Sequence changes in a minibinder modelled against a RelE/ParE family toxin

The target was a type II toxin-antitoxin system RelE/ParE family toxin from Tabrizicola sp., and the site was a surface formed mainly by two helices and a strand. All structures and all effects of mutation were computed predictions, not measurements.

Target sequence: MTGQIRLTLRAMRDLDDARRYTEEIWGEAQWLKYFSALQAGFDRIAADPACGQNRGQFLAGMRSLTVGRHLIFFIPVRHAGGEVVVSRIVHQSRNLKALAYAEEPPSKPTHS

Starting binder, 90 residues: MKRLLRMVIELIKLFLKNPNSKFKLSIENMSELLLEAFERVLNGEVDDGEEDEEVILESLERGVDEVFDDKSKEEKERVKRELRRRRRAR

Folding the sequences together gives this model.
């Protein structure tokens, strides 16, 4: 329970974008190697939530870890007993200004 | 359309197949992802196609069976119970 990683649905969609792009250009074998590198990034974040870069300008407490060509954005969640939420996994070529504009990690917008 | 739900199912299966990672999706996180994807499809939030709720629910249940096919019967039943609980309760 302590120090666990939780992926959001948006992060899953980001991961699928990376999968499709990588498989189309480099094939399934390369995608699987890259996916393993991303998983090692999740392991690193779980072991040390203070790793990577401070991204507090996007959201207080947010950090990012670079793995290959992607940035894993994550934030510690205090009410979840030390759980770390991975909110986005974006290619480093993406305009980070657009990222800061596009998403806040909301608590369920429909019935909160 | 069921593309969001299918995407979640396929990625969960990928996480489950990687034996070298210490990171594993928890049953709670997998259940949340599946349920959230189901709810967005049901509410029309991701695709503009209208589908019968029964068709979407059937797709969800089939997805659970696919995702947990390599897991114990106990784990499959736990996920199905959690999904039913969350669907009925708030």
């Amino acid at each position: 329970m302590t120090g666990q990683i939780r992926l959001t649905l948006r992060a899953m969609r980001d991961l699928d974008d990376a999968r499709r792009y990588t498989e189309e250009i480099w094939g399934e074998a390369q995608w699987l190697k890259y996916f393993s590198a991303l998983q090692a990034g999740f392991d690193r974040i779980a072991a040390d939530p203070a790793c990577g870069q401070n991204r507090g300008q996007f959201l207080a407490g947010m950090r990012s870890l670079t793995v290959g060509r992607h940035l894993i954005f994550f934030i510690p969640v205090r009410h979840a007993g030390g759980e770390v939420v991975v909110s986005r996994i974006v290619h480093q070529s993406r305009n980070l200004k657009a990222l800061a504009y596009a998403e806040e990690p909301p608590s369920k917008p429909t019935h909160s | 359309m069921k593309r969001l739900l299918r995407m979640v199912i396929e990625l969960i299966k990928l996480f489950l197949k990687n034996p070298n990672s210490k990171f594993k999706l928890s049953i709670e996180n997998m259940s949340e992802l599946l349920l959230e994807a189901f709810e967005r499809v049901l509410n029309g939030e991701v695709d503009d196609g209208e589908e019968d709720e029964e068709v979407i629910l059937e797709s969800l249940e089939r997805g659970v069976d696919e995702v947990f096919d390599d897991k114990s019967k106990e784990e499959k039943e736990r996920v199905k119970r959690e999904l039913r609980r969350r669907r009925r309760a708030r």

In the starting model, Leu11, Leu14 and Phe15 of the binder's first helix covered a hydrophobic patch that included target Met12, Leu15, Trp31 and Phe35. Binder Phe23, in the following loop, lay against target Ile5, Leu7 and Phe42, and the second helix ran past target Arg6 and Leu9. Each variant was made from the best design so far, called the reference, and all mutations were in the binder.

In the M7Q/L14I/E36Q variant, the predicted interaction with the target was greatly weakened. No reliable complex emerged, so the new contacts were unknown. Binder Met7 had rested on target Met12, Arg13 and Asp16, Leu14 on target Trp31 and Phe35, and Glu36 on target Leu9. Isoleucine branches nearer the backbone than leucine and may have fitted the aromatic pair poorly.

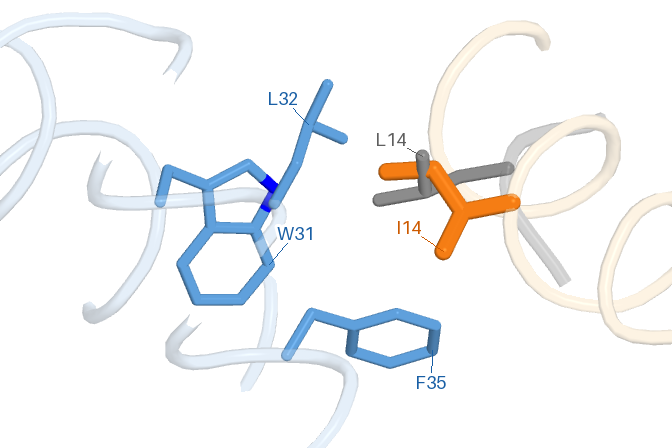
L14I beside target Trp31, Leu32 and Phe35, with the old side chain gray, the new one orange and target residues blue. The close-ups each come from a single predicted structure, whose polar contacts are dashed; the text goes by what most predictions agree on, which may be fewer bonds.

What the L11Y/L14R/E32Q variant did to predicted binding was reduce it sharply, leaving the binder's position uncertain. Binder Leu11 had covered target Met12, Leu15 and Asp16, and Glu32 had formed a salt bridge with target Arg6. Replacing both leucines with larger, more polar residues probably suited the hydrophobic patch badly.

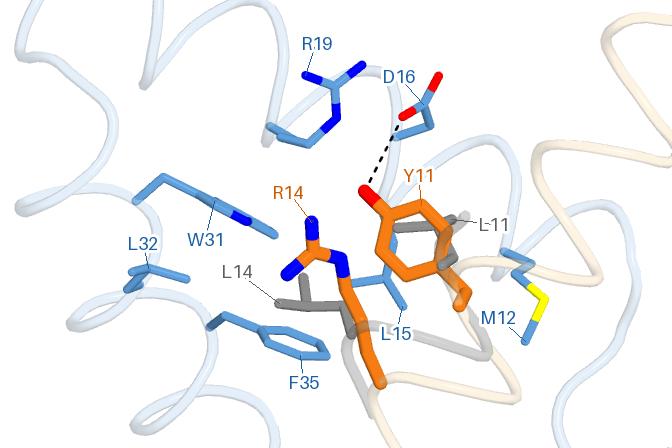
L11Y and L14R near target Met12, Leu15, Asp16, Trp31 and Phe35.

For L14R/N29P/R40L, the direction of predicted binding was steeply downward, again without a dependable model. Binder Asn29 had hydrogen-bonded to the backbone of target Leu7, which proline cannot do, and proline also tends to disturb helices. This or the arginine at binder position 14 could have outweighed any benefit of removing binder Arg40 from beside the like-charged target Arg13.

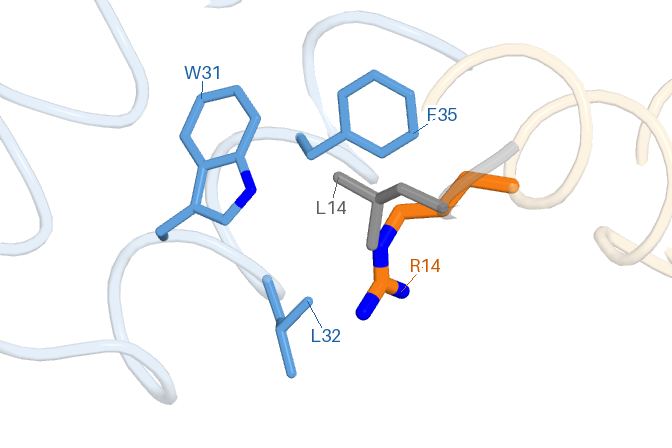
L14R near target Trp31, Leu32 and Phe35.

Relative to the reference, F15R/S21N/R40M greatly weakened the modelled association, and the binder could not be placed reliably. Binder Phe15 had occupied a pocket lined by target Leu7, Met12, Leu15, Phe35, Gln39 and Phe42, while Ser21 had touched target Gln39. Burying a charge in so nonpolar a pocket is costly, making F15R the likeliest cause.

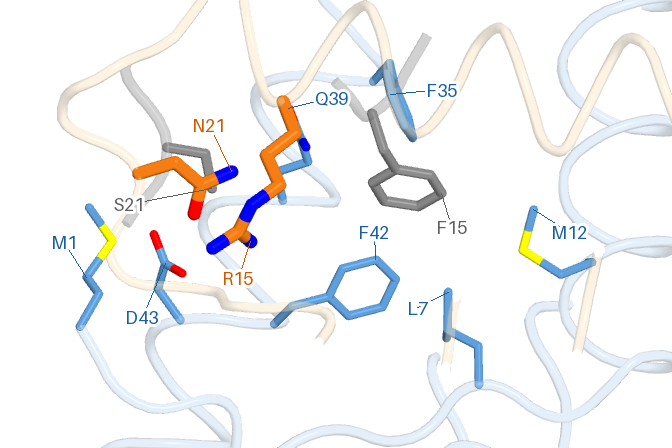
F15R and S21N among target Leu7, Met12, Phe35, Gln39, Phe42 and Asp43.

In the N18K/N29F/L33I variant, the predicted interaction was essentially preserved, and the reference was kept. Binder Lys18 hydrogen-bonded to target Ser36, where Asn18 had bonded to target Gln39. Binder Phe29 lay against target Arg6 and Leu7 without the former hydrogen bond, and Ile33 kept target Leu9 but lost Thr8 and Met12. New contacts from the binder loop to target Asp43 may have helped offset these losses.

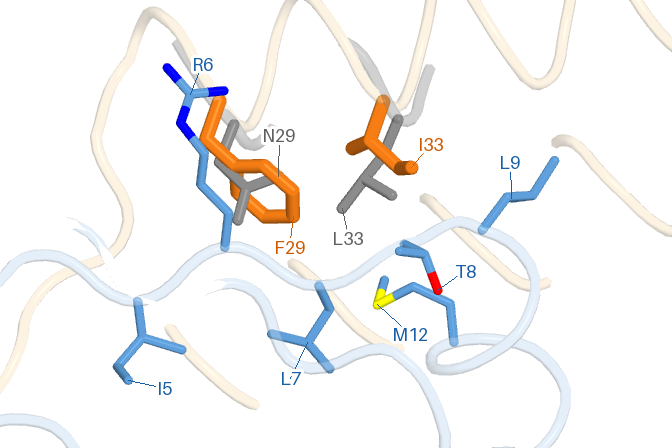
L33I and N29F along target Arg6, Leu7, Thr8, Leu9 and Met12.

The effect of L4S/L33A/A37I on predicted binding was a large reduction, with no trustworthy complex. Binder Leu4 and Leu33 had both contacted target Leu9, which binder Ala37 had only grazed. Shortening the leucines presumably uncovered this residue, and the added isoleucine did not rescue the variant.

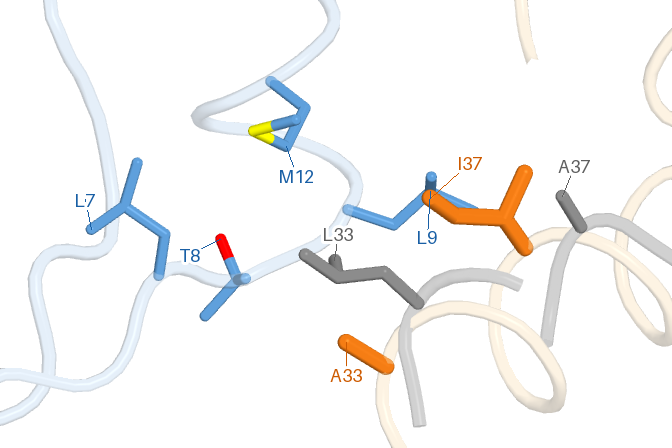
L33A and A37I near target Thr8, Leu9 and Met12, with the variant overlaid on the earlier design's pose.

With L14M/L33F/R40Y, predicted binding moved steeply downward, and the docking became uncertain. Binder positions 14 and 33 stayed hydrophobic, so shape may have mattered: phenylalanine could have crowded target Thr8, Leu9 and Met12, or flexible methionine could have sat less well against target Trp31 and Phe35.

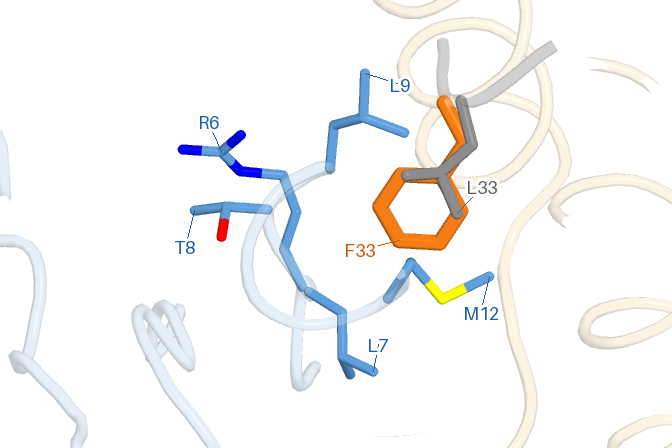
L33F beside target Thr8, Leu9 and Met12.

Compared with the reference, L4N/M7L/F23Y greatly weakened the computed association and yielded no credible placement. Binder Phe23 had lain against target Ile5, Leu7 and Phe42, where a tyrosine hydroxyl might have lacked room or a partner. The loss of binder Leu4 from target Leu9 and Arg13 could also have contributed.

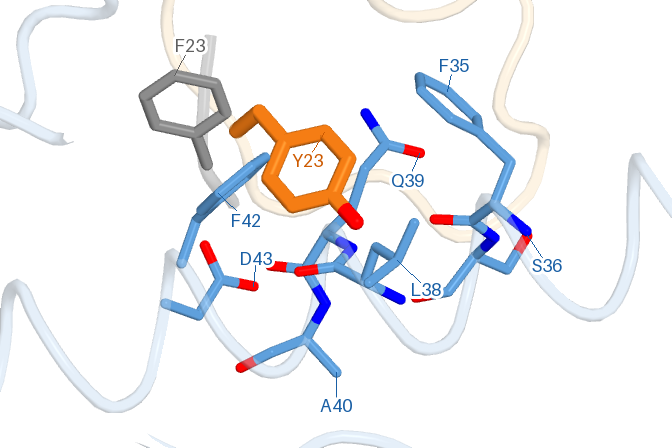
F23Y near target Phe35, Gln39, Phe42 and Asp43, with the variant overlaid on the earlier design's pose.

In the L4Q/F23T/E36I variant, the predicted interaction was weakened. Binder Gln4 only brushed target Leu9 and Arg13, while Ile36 maintained contact with target Leu9. Binder Thr23 kept the backbone hydrogen bond to target Asp43 and added another through its side chain, but no longer reached target Leu7. The polar gain apparently did not repay the lost hydrophobic contact.

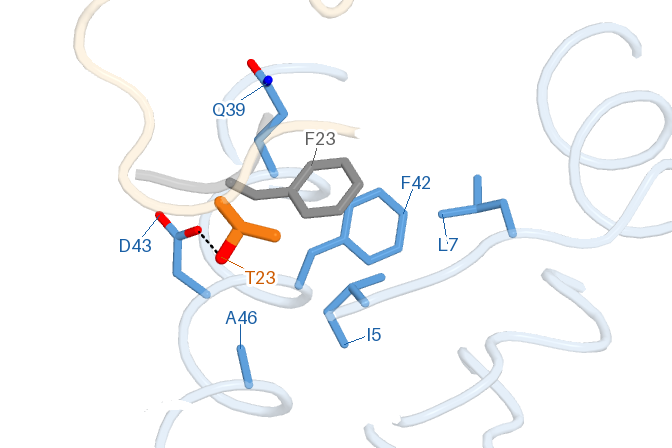
F23T among target Ile5, Leu7, Phe42 and Asp43.

What M7T/F15L/E45D did to predicted binding was essentially nothing, and it was not carried forward. Binder Thr7 retained only target Asp16, and position 45 remained away from the interface. Binder Leu15 still met target Phe35, Gln39 and Phe42 but lost target Leu7, Met12 and Leu15. A backbone hydrogen bond to target Gln39 and a new contact from binder Leu25 to target Leu7 may have compensated for the smaller side chain.

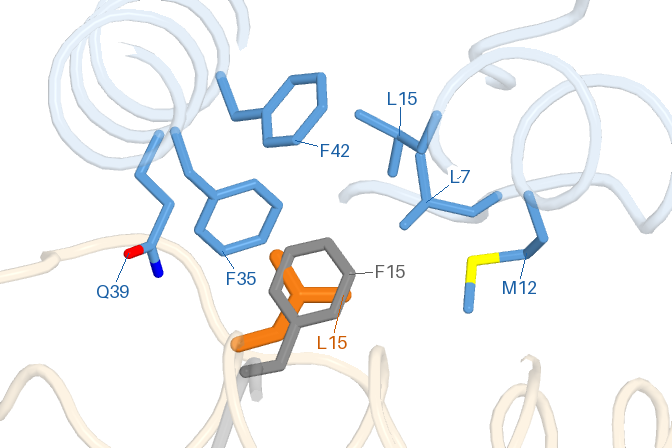
F15L among target Leu7, Met12, Leu15, Phe35, Gln39 and Phe42.

For L11M/F15Y/E36F, the predicted change in binding was sharply downward, and no arrangement could be trusted. Since the pocket around binder Phe15 had accepted leucine, an extra hydroxyl was a plausible difficulty, although the changes facing target Met12 and Leu9 were not tested separately.

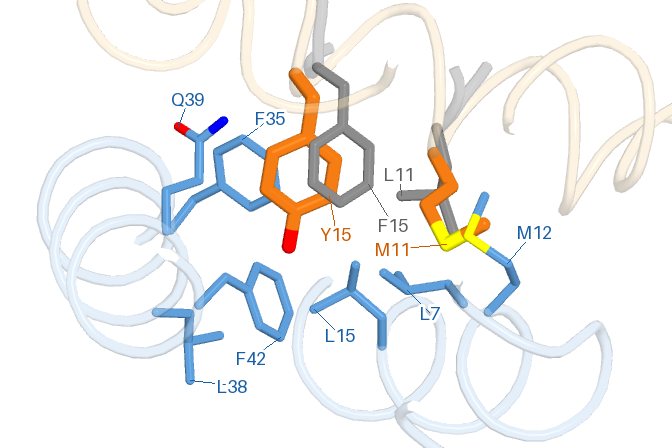
F15Y and L11M near target Leu7, Met12, Leu15, Phe35 and Phe42, with the variant overlaid on the earlier design's pose.

Against the reference, F15Y/K22E/F23Y greatly weakened the modelled association, leaving the complex unresolved. Both binder phenylalanines had contacted target Leu7 and Phe42, a nonpolar surface ill suited to hydroxyls. Binder Lys22 had bonded through its backbone to target Asp43, so glutamate there may also have introduced repulsion.

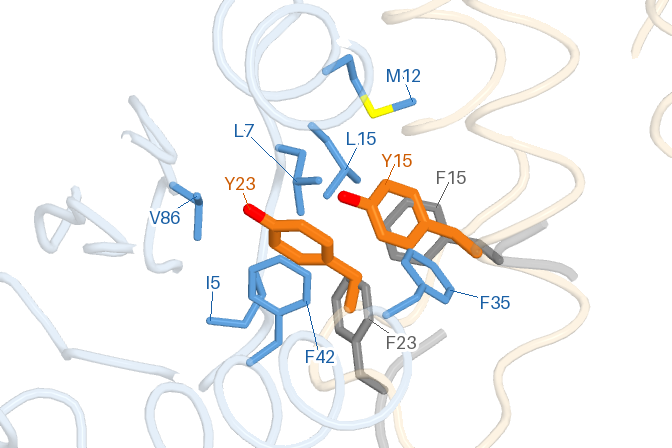
F15Y and F23Y near target Ile5, Leu7, Phe35 and Phe42, with the variant overlaid on the earlier design's pose.

In the S21G/E32D/R40E variant, the predicted interaction was strengthened, and this became the reference. Binder Glu40 still touched target Leu9 and formed a salt bridge with target Arg13, replacing a like-charge pairing. Binder Asp32 preserved the bridge to target Arg6, and Gly21 largely withdrew from target Gln39. Binder Leu25 gained target Leu7, while Glu36 left target Leu9. The charge reversal was the most natural explanation, though it was not isolated.

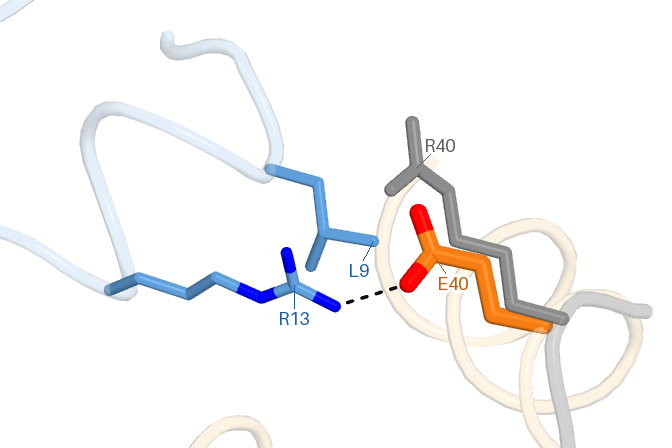
R40E beside target Leu9 and Arg13.

The effect of L11F/F23M/E36Y was to reduce predicted binding greatly. Binder Phe11 extended its reach to target Arg19, Trp31 and Phe35, but Met23 lost target Leu7, Gln39 and Phe42. Binder Tyr36 only skimmed target Leu9 and gave up the salt bridge to target Arg6 that Glu36 made in the new reference. Wider contact at one position evidently did not cover the losses elsewhere.

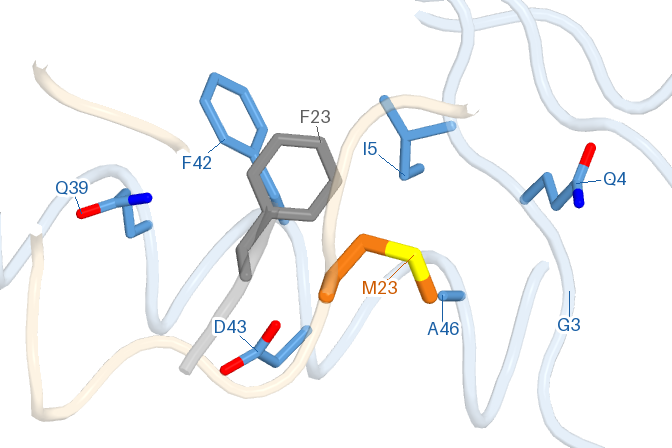
F23M near target Ile5, Gln39, Phe42 and Asp43.

With L4Y/D32N/E36M, the direction of predicted binding was upward, and the variant became the reference. Binder Tyr4 lay against target Arg13, as leucine had, and added a hydrogen bond. Binder Met36 supplied a nonpolar contact with target Leu9. The improvement came although binder positions 32 and 36 both lost their salt bridges to target Arg6 and binder Met7 left target Met12 and Arg13, suggesting that these contacts were dispensable.

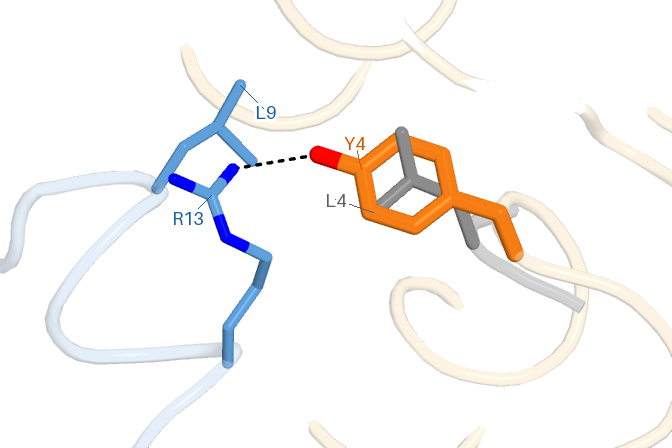
L4Y beside target Leu9 and Arg13.

Relative to this reference, Y4L/I12L/E28D greatly weakened the computed association. Binder Leu4 touched target Leu9 and Arg13 but could not make the hydrogen bond. Binder Leu12 settled against target Met12 and Asp28 paired with target Arg6, while binder Phe23 lost target Leu7 and its backbone bond to target Gln39. The result was consistent with a useful role for Tyr4, but the contacts did not fully explain its size.

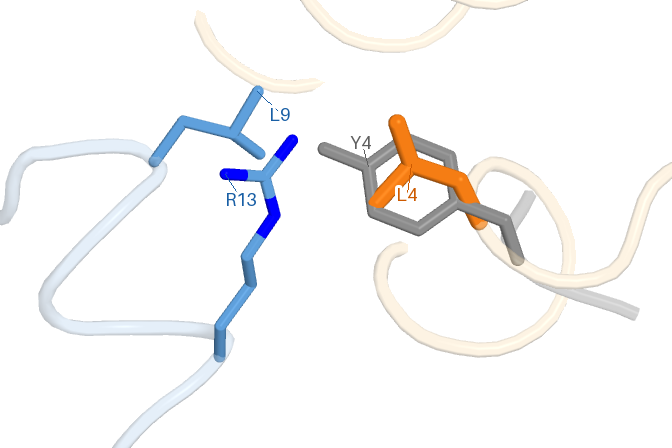
Y4L beside target Leu9 and Arg13.

In the L14T/F23M/E28I variant, the predicted interaction was greatly weakened, and no convincing complex formed. Binder Glu28 had made no steady contact, so the likelier causes were a small, polar threonine facing target Trp31 and Phe35 and the loss of the ring beside target Ile5, Leu7 and Phe42.

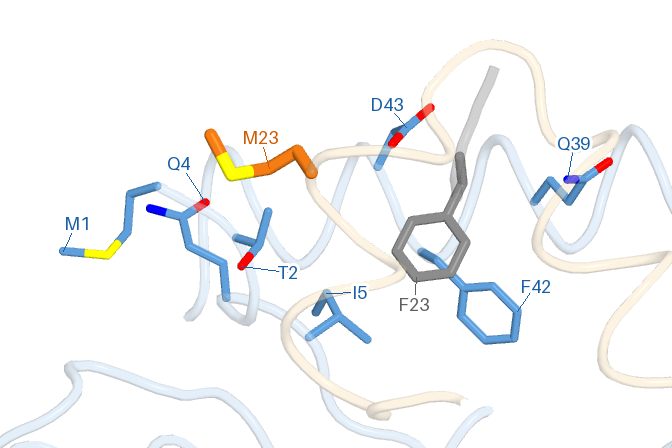
F23M near target Ile5, Gln39, Phe42 and Asp43, with the variant overlaid on the earlier design's pose.

What M7N/G21T/N29D did to predicted binding was reduce it sharply. Binder Asn7 hydrogen-bonded to target Asp16 and Arg19, and Asp29 exchanged the bond to the target Leu7 backbone for a salt bridge with target Arg6. Binder Thr21 made no lasting contact. The binder shifted, its Asn18 losing target Phe35 and Ser36 and its Phe23 losing the backbone bond to target Gln39. The new polar pairs thus seemed to come at the expense of the loop's fit.

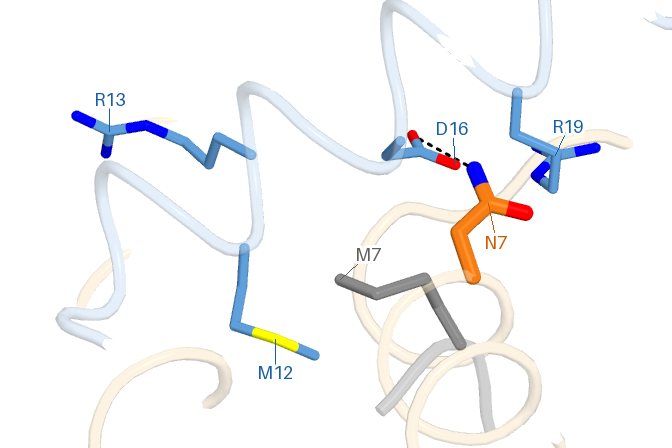
M7N near target Met12, Arg13, Asp16 and Arg19.

For G21S/M36E/L42E, predicted binding went steeply downward. Binder Ser21 contacted target Gln39 and hydrogen-bonded to target Asp43, but binder Phe23 lost Gln39 and binder Asn18 lost target Phe35. Binder Glu36 scarcely reached target Leu9, and position 42 stayed off the interface. Glycine may have permitted a better loop conformation, and methionine probably covered the target leucine better.

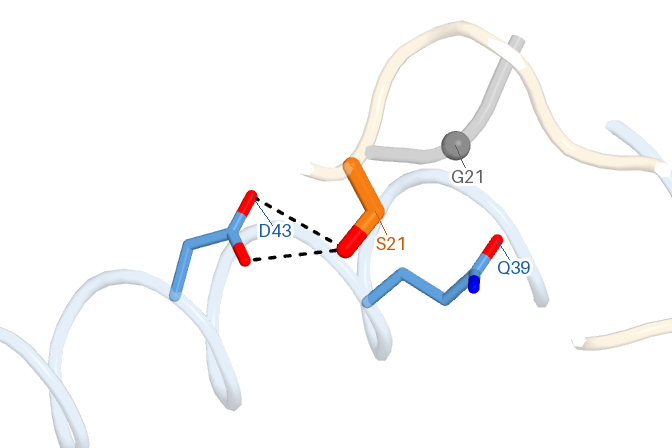
G21S near target Gln39 and Asp43, with the old binder overlaid on the new pose.

The best design overall was the L4Y/D32N/E36M variant, which differed from the start by L4Y/S21G/E32N/E36M/R40E. Its predicted binding was far better than that of the starting design, and its interface was modelled with confidence.

Final binder: MKRYLRMVIELIKLFLKNPNGKFKLSIENMSNLLLMAFEEVLNGEVDDGEEDEEVILESLERGVDEVFDDKSKEEKERVKRELRRRRRAR

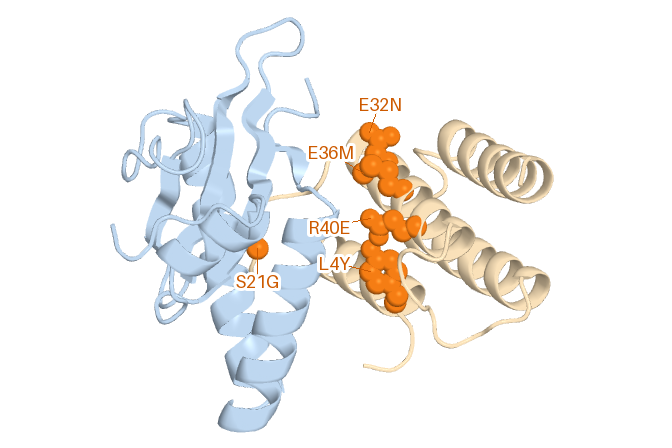
The whole final complex, with the target pale blue, the binder pale orange and side chains that differ from the start as orange spheres.

Although no mutation was tested alone, the predictions favored a hydrophobic core of binder Leu11, Leu14, Phe15 and Phe23 over the target surface running from Ile5 and Leu7 through Met12 and Leu15 to Trp31, Phe35 and Phe42. Among these positions, only leucine at 15 appeared in a variant that held level. Around target Leu9 they favored aliphatic side chains, namely binder Leu33 and Met36, and beside target Arg13 they favored binder Tyr4 and an acidic Glu40. The best model also had binder Gly21 in the loop, with hydrogen bonds from binder Asn18 to target Ser36 and Gln39, from the binder Phe23 backbone to target Gln39 and Asp43, and from binder Asn29 to the target Leu7 backbone. The predictions argued against charges or hydroxyls in the core, replacing binder Leu14 or Phe23, and trading hydrophobic contact or loop fit for extra polar pairs, including salt bridges to target Arg6.